Target, a DUF424 family protein: MFIRLASGVKNRSTNLCTSSDLMIMTKIHTSGSETILAACDSELLGKTLEEGDICISVNSTFFGETEVTEDEFRGMLACATSANIVGEKAVNIAIELNCIHPDAVMRILGVPYAMFFNMG

Starting minibinder: MKKSKETLEDILEQLEQMQQQFDLYERYLKRKGKSPDRDYYLSKLRRARKRFIRFFLEILSEA

Predicted structure:
């Protein structure tokens, strides 16, 4: 279960960031007053992950529009009211920000996925 | 880009995936035993599920 959104998302690292940090595909879905941030590790876009009765499609209709850096993704998460996140890098960033508790992360073929929501 | 059968199926697939995730979170909370924290999170989970369903239905109705 999501514990809560982190209120102090100022955990910035000034580590040397390179172009390899452009690894998160994102898409913001807005309908009425609701917004969902869909994000995945860029390498997962378009893949279908299937294990037993569980199937996760990382389809481009929902997950992919804009590739961003880790810092940009952190900023997007801080402003998001809801998110659906797939992939080791994207999910780990959400855990660092306390948007998602590690125990609430699901895995399929070793790939983590999770979502979080804010009451408002 | 859109209005194809595949696009609508993609959105419906995402709704189904999120419903499965909501069900697992609810089971996880119920396993932890009764507490004020559990009741609080169950309430929030149910409100979020309703919002997500509405959101996807609106996307599906977009022209």
């Amino acid at each position: 279960m999501f514990i809560r959104l982190a209120s102090g998302v100022k955990n910035r690292s000034t580590n040397l960031c390179t172009s390899s940090d452009l690894m998160i595909m994102t898409k913001i879905h807005t309908s009425g007053s609701e917004t969902i941030l869909a994000a995945c590790d860029s390498e997962l876009l378009g893949k279908t992950l299937e294990e037993g009765d569980i199937c996760i499609s990382v389809n481009s209709t929902f997950f992919g529009e804009t590739e961003v850096t880790e810092d940009e993704f952190r900023g997007m998460l801080a402003c998001a009211t809801s998110a659906n996140i797939v992939g080791e890098k994207a999910v780990n960033i959400a855990i660092e920000l306390n948007c998602i508790h590690p125990d609430a992360v699901m895995r399929i073929l070793g790939v983590p996925y999770a979502m979080f929501f804010n009451m408002g | 880009m859109k209005k194809s059968k595949e696009t609508l199926e993609d959105i419906l697939e995402q709704l189904e995936q999120m419903q499965q995730q909501f069900d697992l979170y609810e089971r996880y909370l119920k396993r932890k035993g009764k507490s004020p924290d559990r009741d609080y999170y169950l309430s929030k989970l149910r409100r979020a599920r309703k919002r997500f369903i509405r959101f996807f239905l609106e996307i599906l109705s977009e022209a």

All structures and binding effects here are computed estimates that have yet to be confirmed by experiment.

## Trial 1: R51E/F55E/F56L

On the binder's second helix, R51 hydrogen-bonded to the backbone of target N118, F55 lay across target H29, T30, S31, E34 and I36, and F56 met target F62. With these substitutions in place, the binder was predicted to underperform the baseline, the starting design. No reliable pose emerged to show which change mattered.

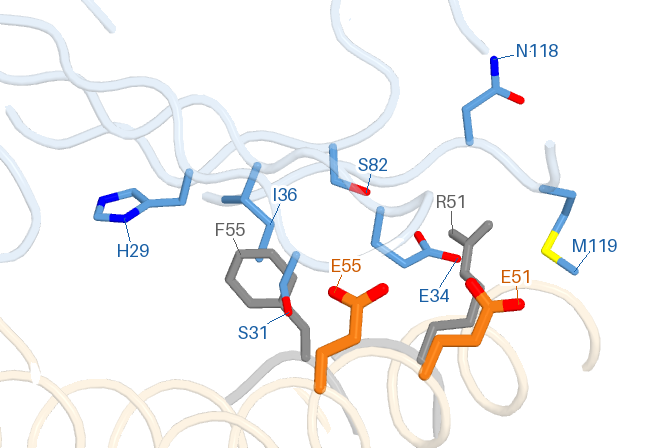
F55E and R51E, overlaid on the earlier pose near target H29, I36 and N118, with old side chains gray, new ones orange and target residues blue. Throughout, dashed lines are the polar contacts of just the one model drawn; some don't hold up in repeat predictions, and the text doesn't count them.

## Trial 2: K44E/R51H

Binder K44 rested against target M119, next to the N118 backbone held by R51. K44E/R51H likely made a poorer binder than the baseline. Its placement was uncertain, though the shorter histidine may have missed the backbone bond.

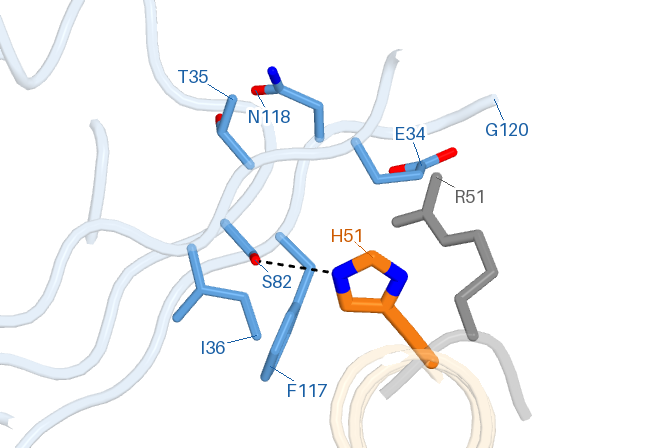
R51H near target S82, F117 and N118.

## Trial 3: L24I/R51E/F56I

L24, on the binder's first helix, touched target M106, while R51 and F56 engaged target N118 and F62. After these substitutions, the binder was expected to hold the target more loosely than the baseline did. The complex was too uncertain to separate altered packing from charge reversal.

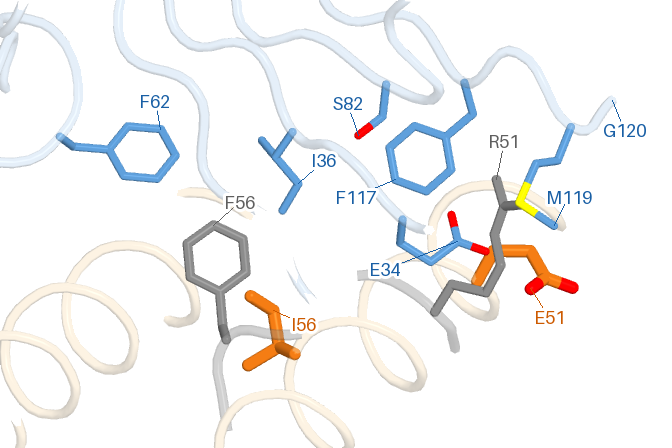
R51E and F56I near target I36, F62 and F117.

## Trial 4: I11A/R51Q

Binder I11 only grazed target T61, whereas R51 bonded to target N118. Predicted binding deteriorated versus the baseline, again without a dependable pose. Every variant lacking R51 had fared worse, suggesting that the starting pose relied on arginine there, although it was never changed alone.

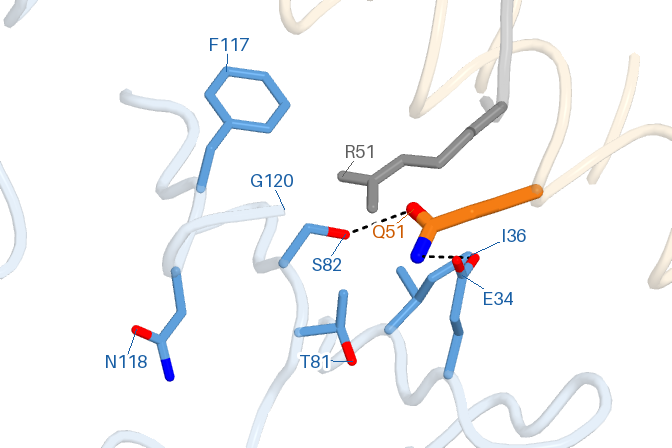
R51Q near target T81, S82 and N118.

## Trial 5: Q17E/Q21E

Binder Q17 touched target I56 and hydrogen-bonded to the S57 backbone, while Q21 leaned on target Y113 and M115. The pair weakened computed affinity relative to the baseline. The pose was unresolved, but glutamate lacks glutamine's side-chain hydrogen-bond donor and is costlier to bury, and either difference could have hurt.

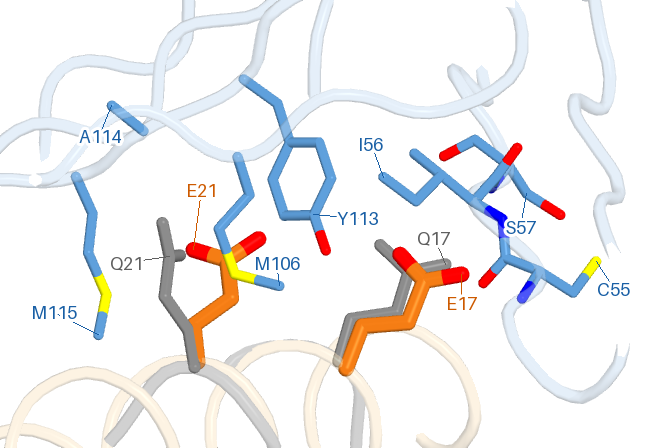
Q17E and Q21E, overlaid on the earlier pose near target I56, S57 and Y113.

## Trial 6: A48G/E58A

Binder A48 sat against target F117, and E58 hydrogen-bonded to target S31. With A48G/E58A in place, the binder was predicted to match the baseline, which was retained. Both smaller residues only skimmed the target, while binder Y41 reached target H101 and A104. The old contacts were perhaps dispensable, or offset by new ones.

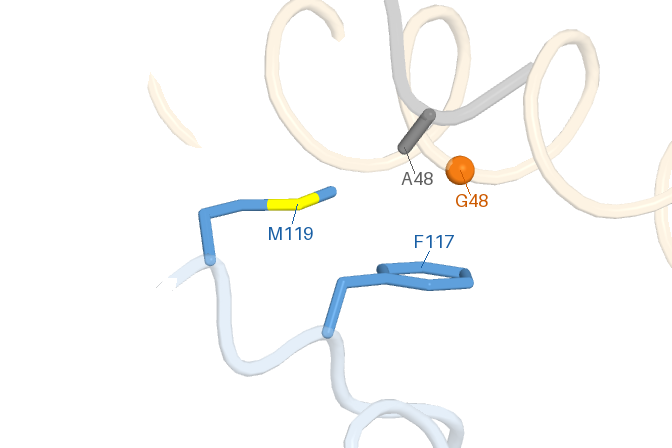
A48G beside target F117 and M119.

## Trial 7: S4N/G33F/A48G

Binder loop residues S4 and G33 had no lasting target contact, and A48 touched target F117. These substitutions likely made a far better binder than the baseline, and all were carried forward.

F33 settled against target D103 and A104, N4 stayed free, and G48 grazed target F117. The pose shifted: binder Q17 and Q21 gained hydrogen bonds to target N59 and the S57 backbone, respectively, while R51 released target N118. The added aromatic surface was the most plausible cause, though it was not tested alone.

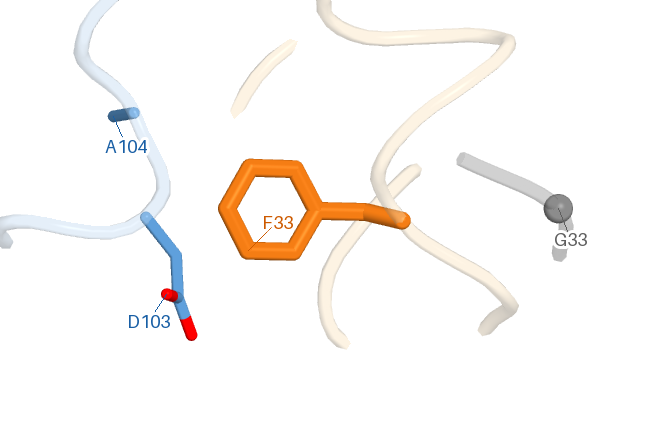
G33F beside target D103 and A104, with the old binder overlaid on the new pose.

## Trial 8: L29K/F52W

Binder L29 contacted target A104, and F52 lay against target I36 and F62. After L29K/F52W, the modelled binder held the target far more loosely than the baseline did.

K29 made no stable contact. W52 spread over target I36, S82, A83, N84, M115 and F117 and hydrogen-bonded to S82, so a broader footprint was no guarantee of improvement. Lost leucine packing, crowding by tryptophan, or both may have been responsible.

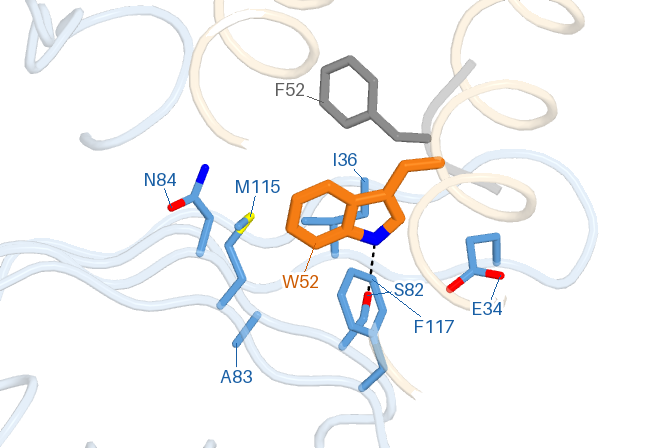
F52W among target I36, S82, N84 and F117.

## Trial 9: Q17D/F52Q

Binder Q17 hydrogen-bonded to target N59, and F52 made nonpolar contact with target I36 and F62. Predicted binding improved, and this variant became the baseline.

Q52 kept target I36, reached F117 and hydrogen-bonded to S82 and N84, while D17 only brushed target S57 and N59. An amide probably suited this partly polar site by pairing with groups that a phenyl ring could not satisfy, though D17 may also have contributed.

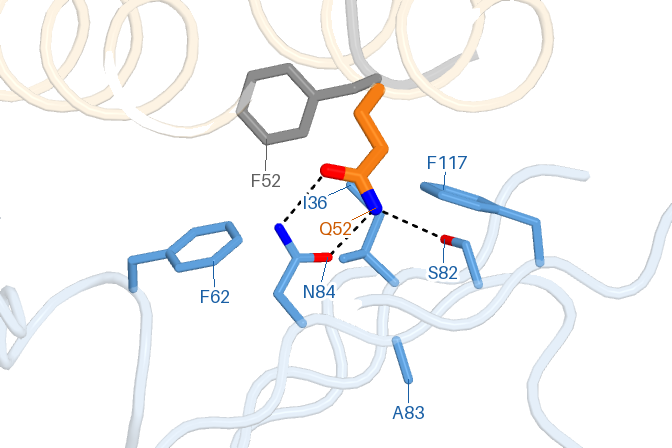
F52Q among target I36, F62, S82 and N84.

## Trial 10: Q21V/L45M

Binder Q21 nestled against target I56 and Y113, hydrogen-bonding to Y113 and the S57 backbone, and L45 touched target F117. Q21V/L45M greatly weakened predicted affinity relative to the baseline.

V21 preserved the packing but could form neither bond, and M45 contacted target M115 and F117. Binder Y28 also lost its backbone bond to target D103. The missing hydrogen bonds offered a likely explanation, although methionine's effect could not be separated out.

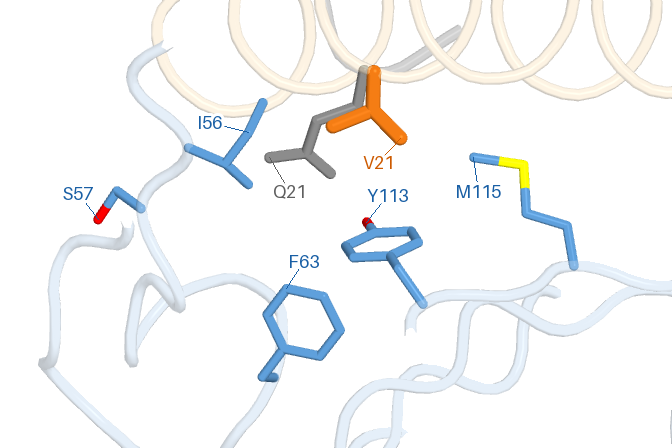
Q21V beside target I56, S57 and Y113.

## Trial 11: Q52R/F55L

Binder Q52 bonded to target S82 and N84, and F55 covered target H29, T30, S31 and I36. With Q52R/F55L in place, the binder matched the baseline in the predictions, and neither substitution was kept.

R52 retained both bonds and added one to the backbone of target A83, while L55 met target S31, E34 and I36. Each replacement apparently did much the same job as its predecessor.

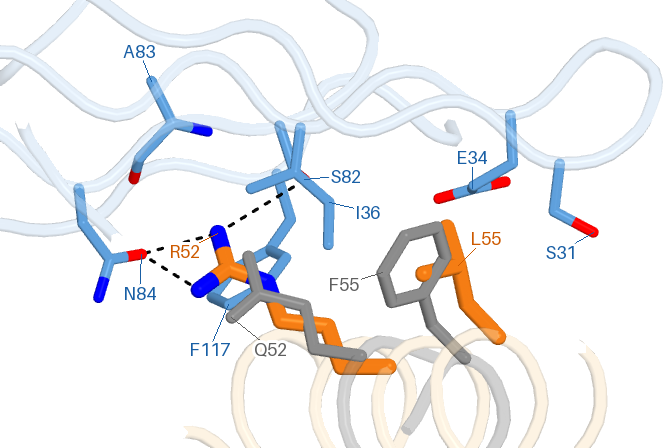
Q52R and F55L near target S31, I36, S82 and N84.

## Trial 12: L45A/F55L

Binder L45 rested on target F117, and F55 on the target strands around H29 and I36. L45A/F55L likely gave a better binder than the baseline, and both were adopted.

A45 scarcely reached target F117, while L55 kept phenylalanine's partners and added target E34 and T35. Binder F56 gained target H29, and E58 regained a hydrogen bond to target S31. Smaller side chains may have let the second helix seat better, but F55L had brought no gain alongside Q52R, so leucine alone could not be credited.

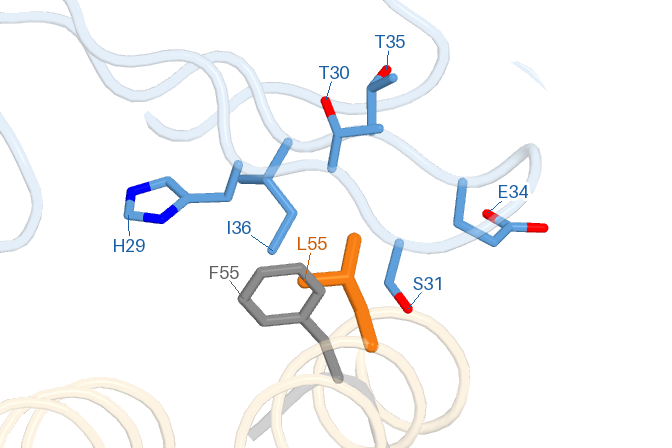
F55L against target H29, S31, E34 and I36.

## Trial 13: Q21D/Y28F

Binder Q21 bonded to target S57 and Y113. Y28 lay on target A104, V105 and M106 and hydrogen-bonded to the D103 and V105 backbones. After Q21D/Y28F, the binder was expected to hold on about as tightly as the baseline, which stayed in place.

Both positions kept their packing but lost those bonds, while binder R51 gained one to the backbone of target T81. That may have compensated, but the result also cautioned against blaming trial 10 solely on lost hydrogen bonds.

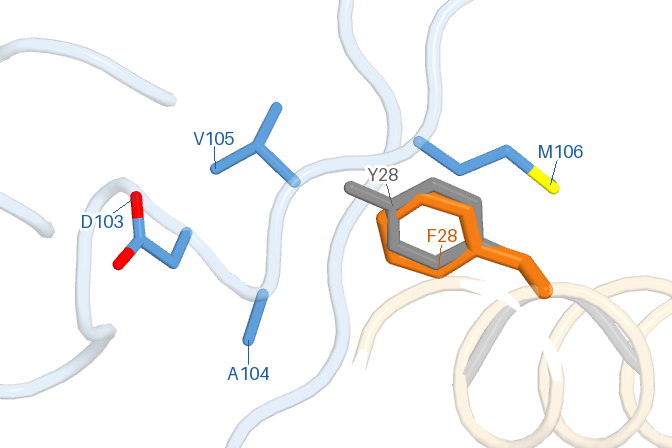
Y28F beside target D103, A104, V105 and M106.

## Trial 14: Q14N/L24I

Binder Q14 touched target T61 and F62, and L24 touched target I54 and I56. Computed binding held steady, and the baseline was unchanged.

N14 hydrogen-bonded to target T61 and the T61 and F62 backbones, and I24 added target M106. However, binder Q21 lost its hold on target I56 and S57, so gains and losses may have cancelled.

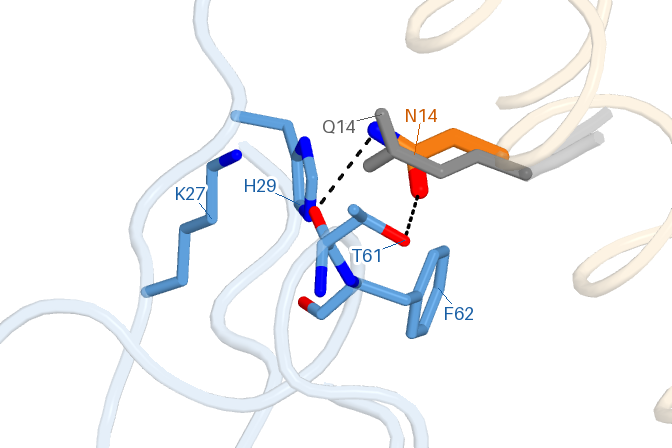
Q14N near target T61 and F62.

## Trial 15: K2N/E13R/Y28F

Binder K2 and E13 lightly touched target E65 and N59, respectively, and Y28 bonded to the target backbone at D103 and V105. These substitutions weakened predicted affinity versus the baseline and were dropped.

N2 and R13 had no persistent contacts, and F28 kept its packing without the bonds. Losing the hydroxyl may have mattered with no new bond to offset it. Since Y28F was tolerated in trial 13, the charge changes could also have been responsible.

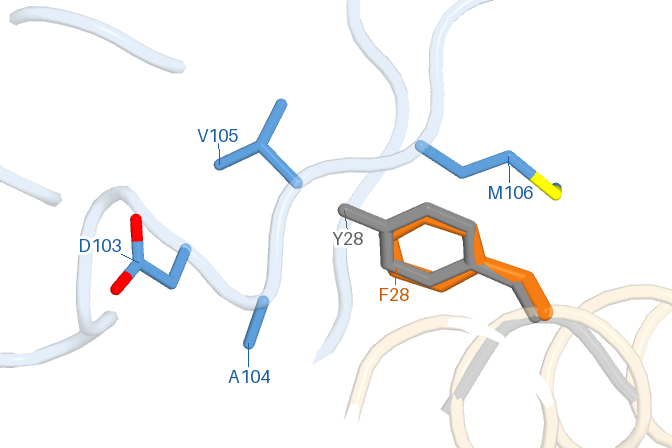
Y28F against the target segment from D103 to M106.

## Trial 16: Y25I/F33V

Binder Y25 hydrogen-bonded to the backbone of target A104 and lay among M106, Y113, A114 and M115, while F33 covered target D103 and A104. With Y25I/F33V in place, the binder was predicted to fall far short of the baseline. No trustworthy pose remained. The shorter, branched side chains probably could not replace one or both rings.

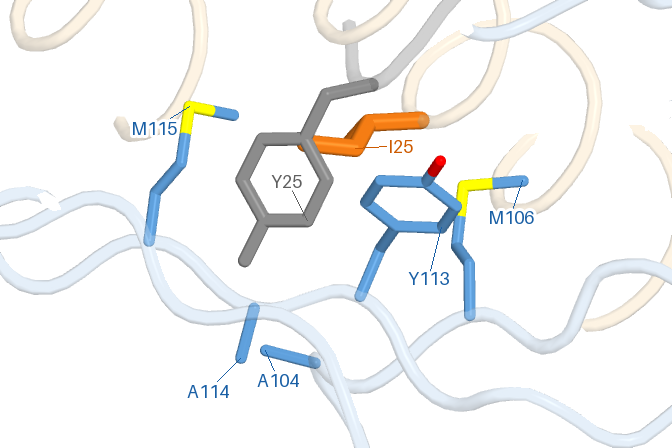
Y25I near target A104, M106, Y113 and M115.

## The resulting design

The best design came from trial 12 and carried S4N/Q17D/G33F/L45A/A48G/F52Q/F55L. It was predicted to bind far better than the start, with a confidently modelled interface.

Final sequence: MKKNKETLEDILEQLEDMQQQFDLYERYLKRKFKSPDRDYYLSKARRGRKRQIRLFLEILSEA

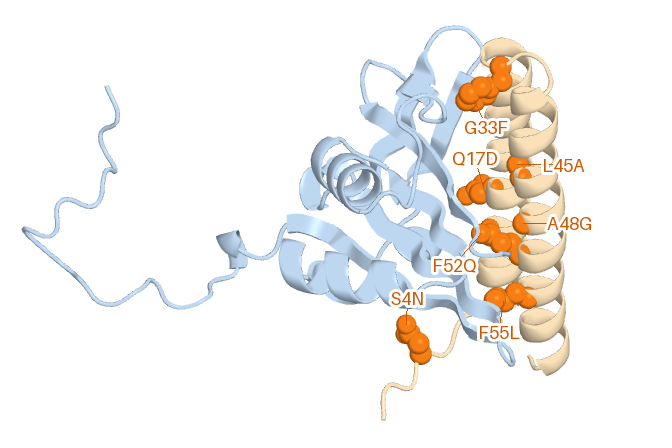
The final complex, with the target pale blue, the binder pale orange and side chains that differ from the start as orange spheres.

## What the target wanted

The predictions favored aromatic binder residues at 25, 28 and 33, gathered around target D103 to M106, with leucine at 29. Glutamine at 21 bridged target S57 and Y113, although a variant with aspartate held level.

On the binder's second helix, they favored a long hydrogen-bonding side chain at 52, glutamine or arginine, facing target S82 and N84. Hydrophobic L55 and F56 covered target H29 and I36, while small residues sufficed at 45 and 48.

Changes to avoid, each seen only in combination, were replacing binder R51 in the starting pose, glutamates at 17 and 21, valine at 21 with methionine at 45, lysine at 29 with tryptophan at 52, and removing the rings at 25 and 33.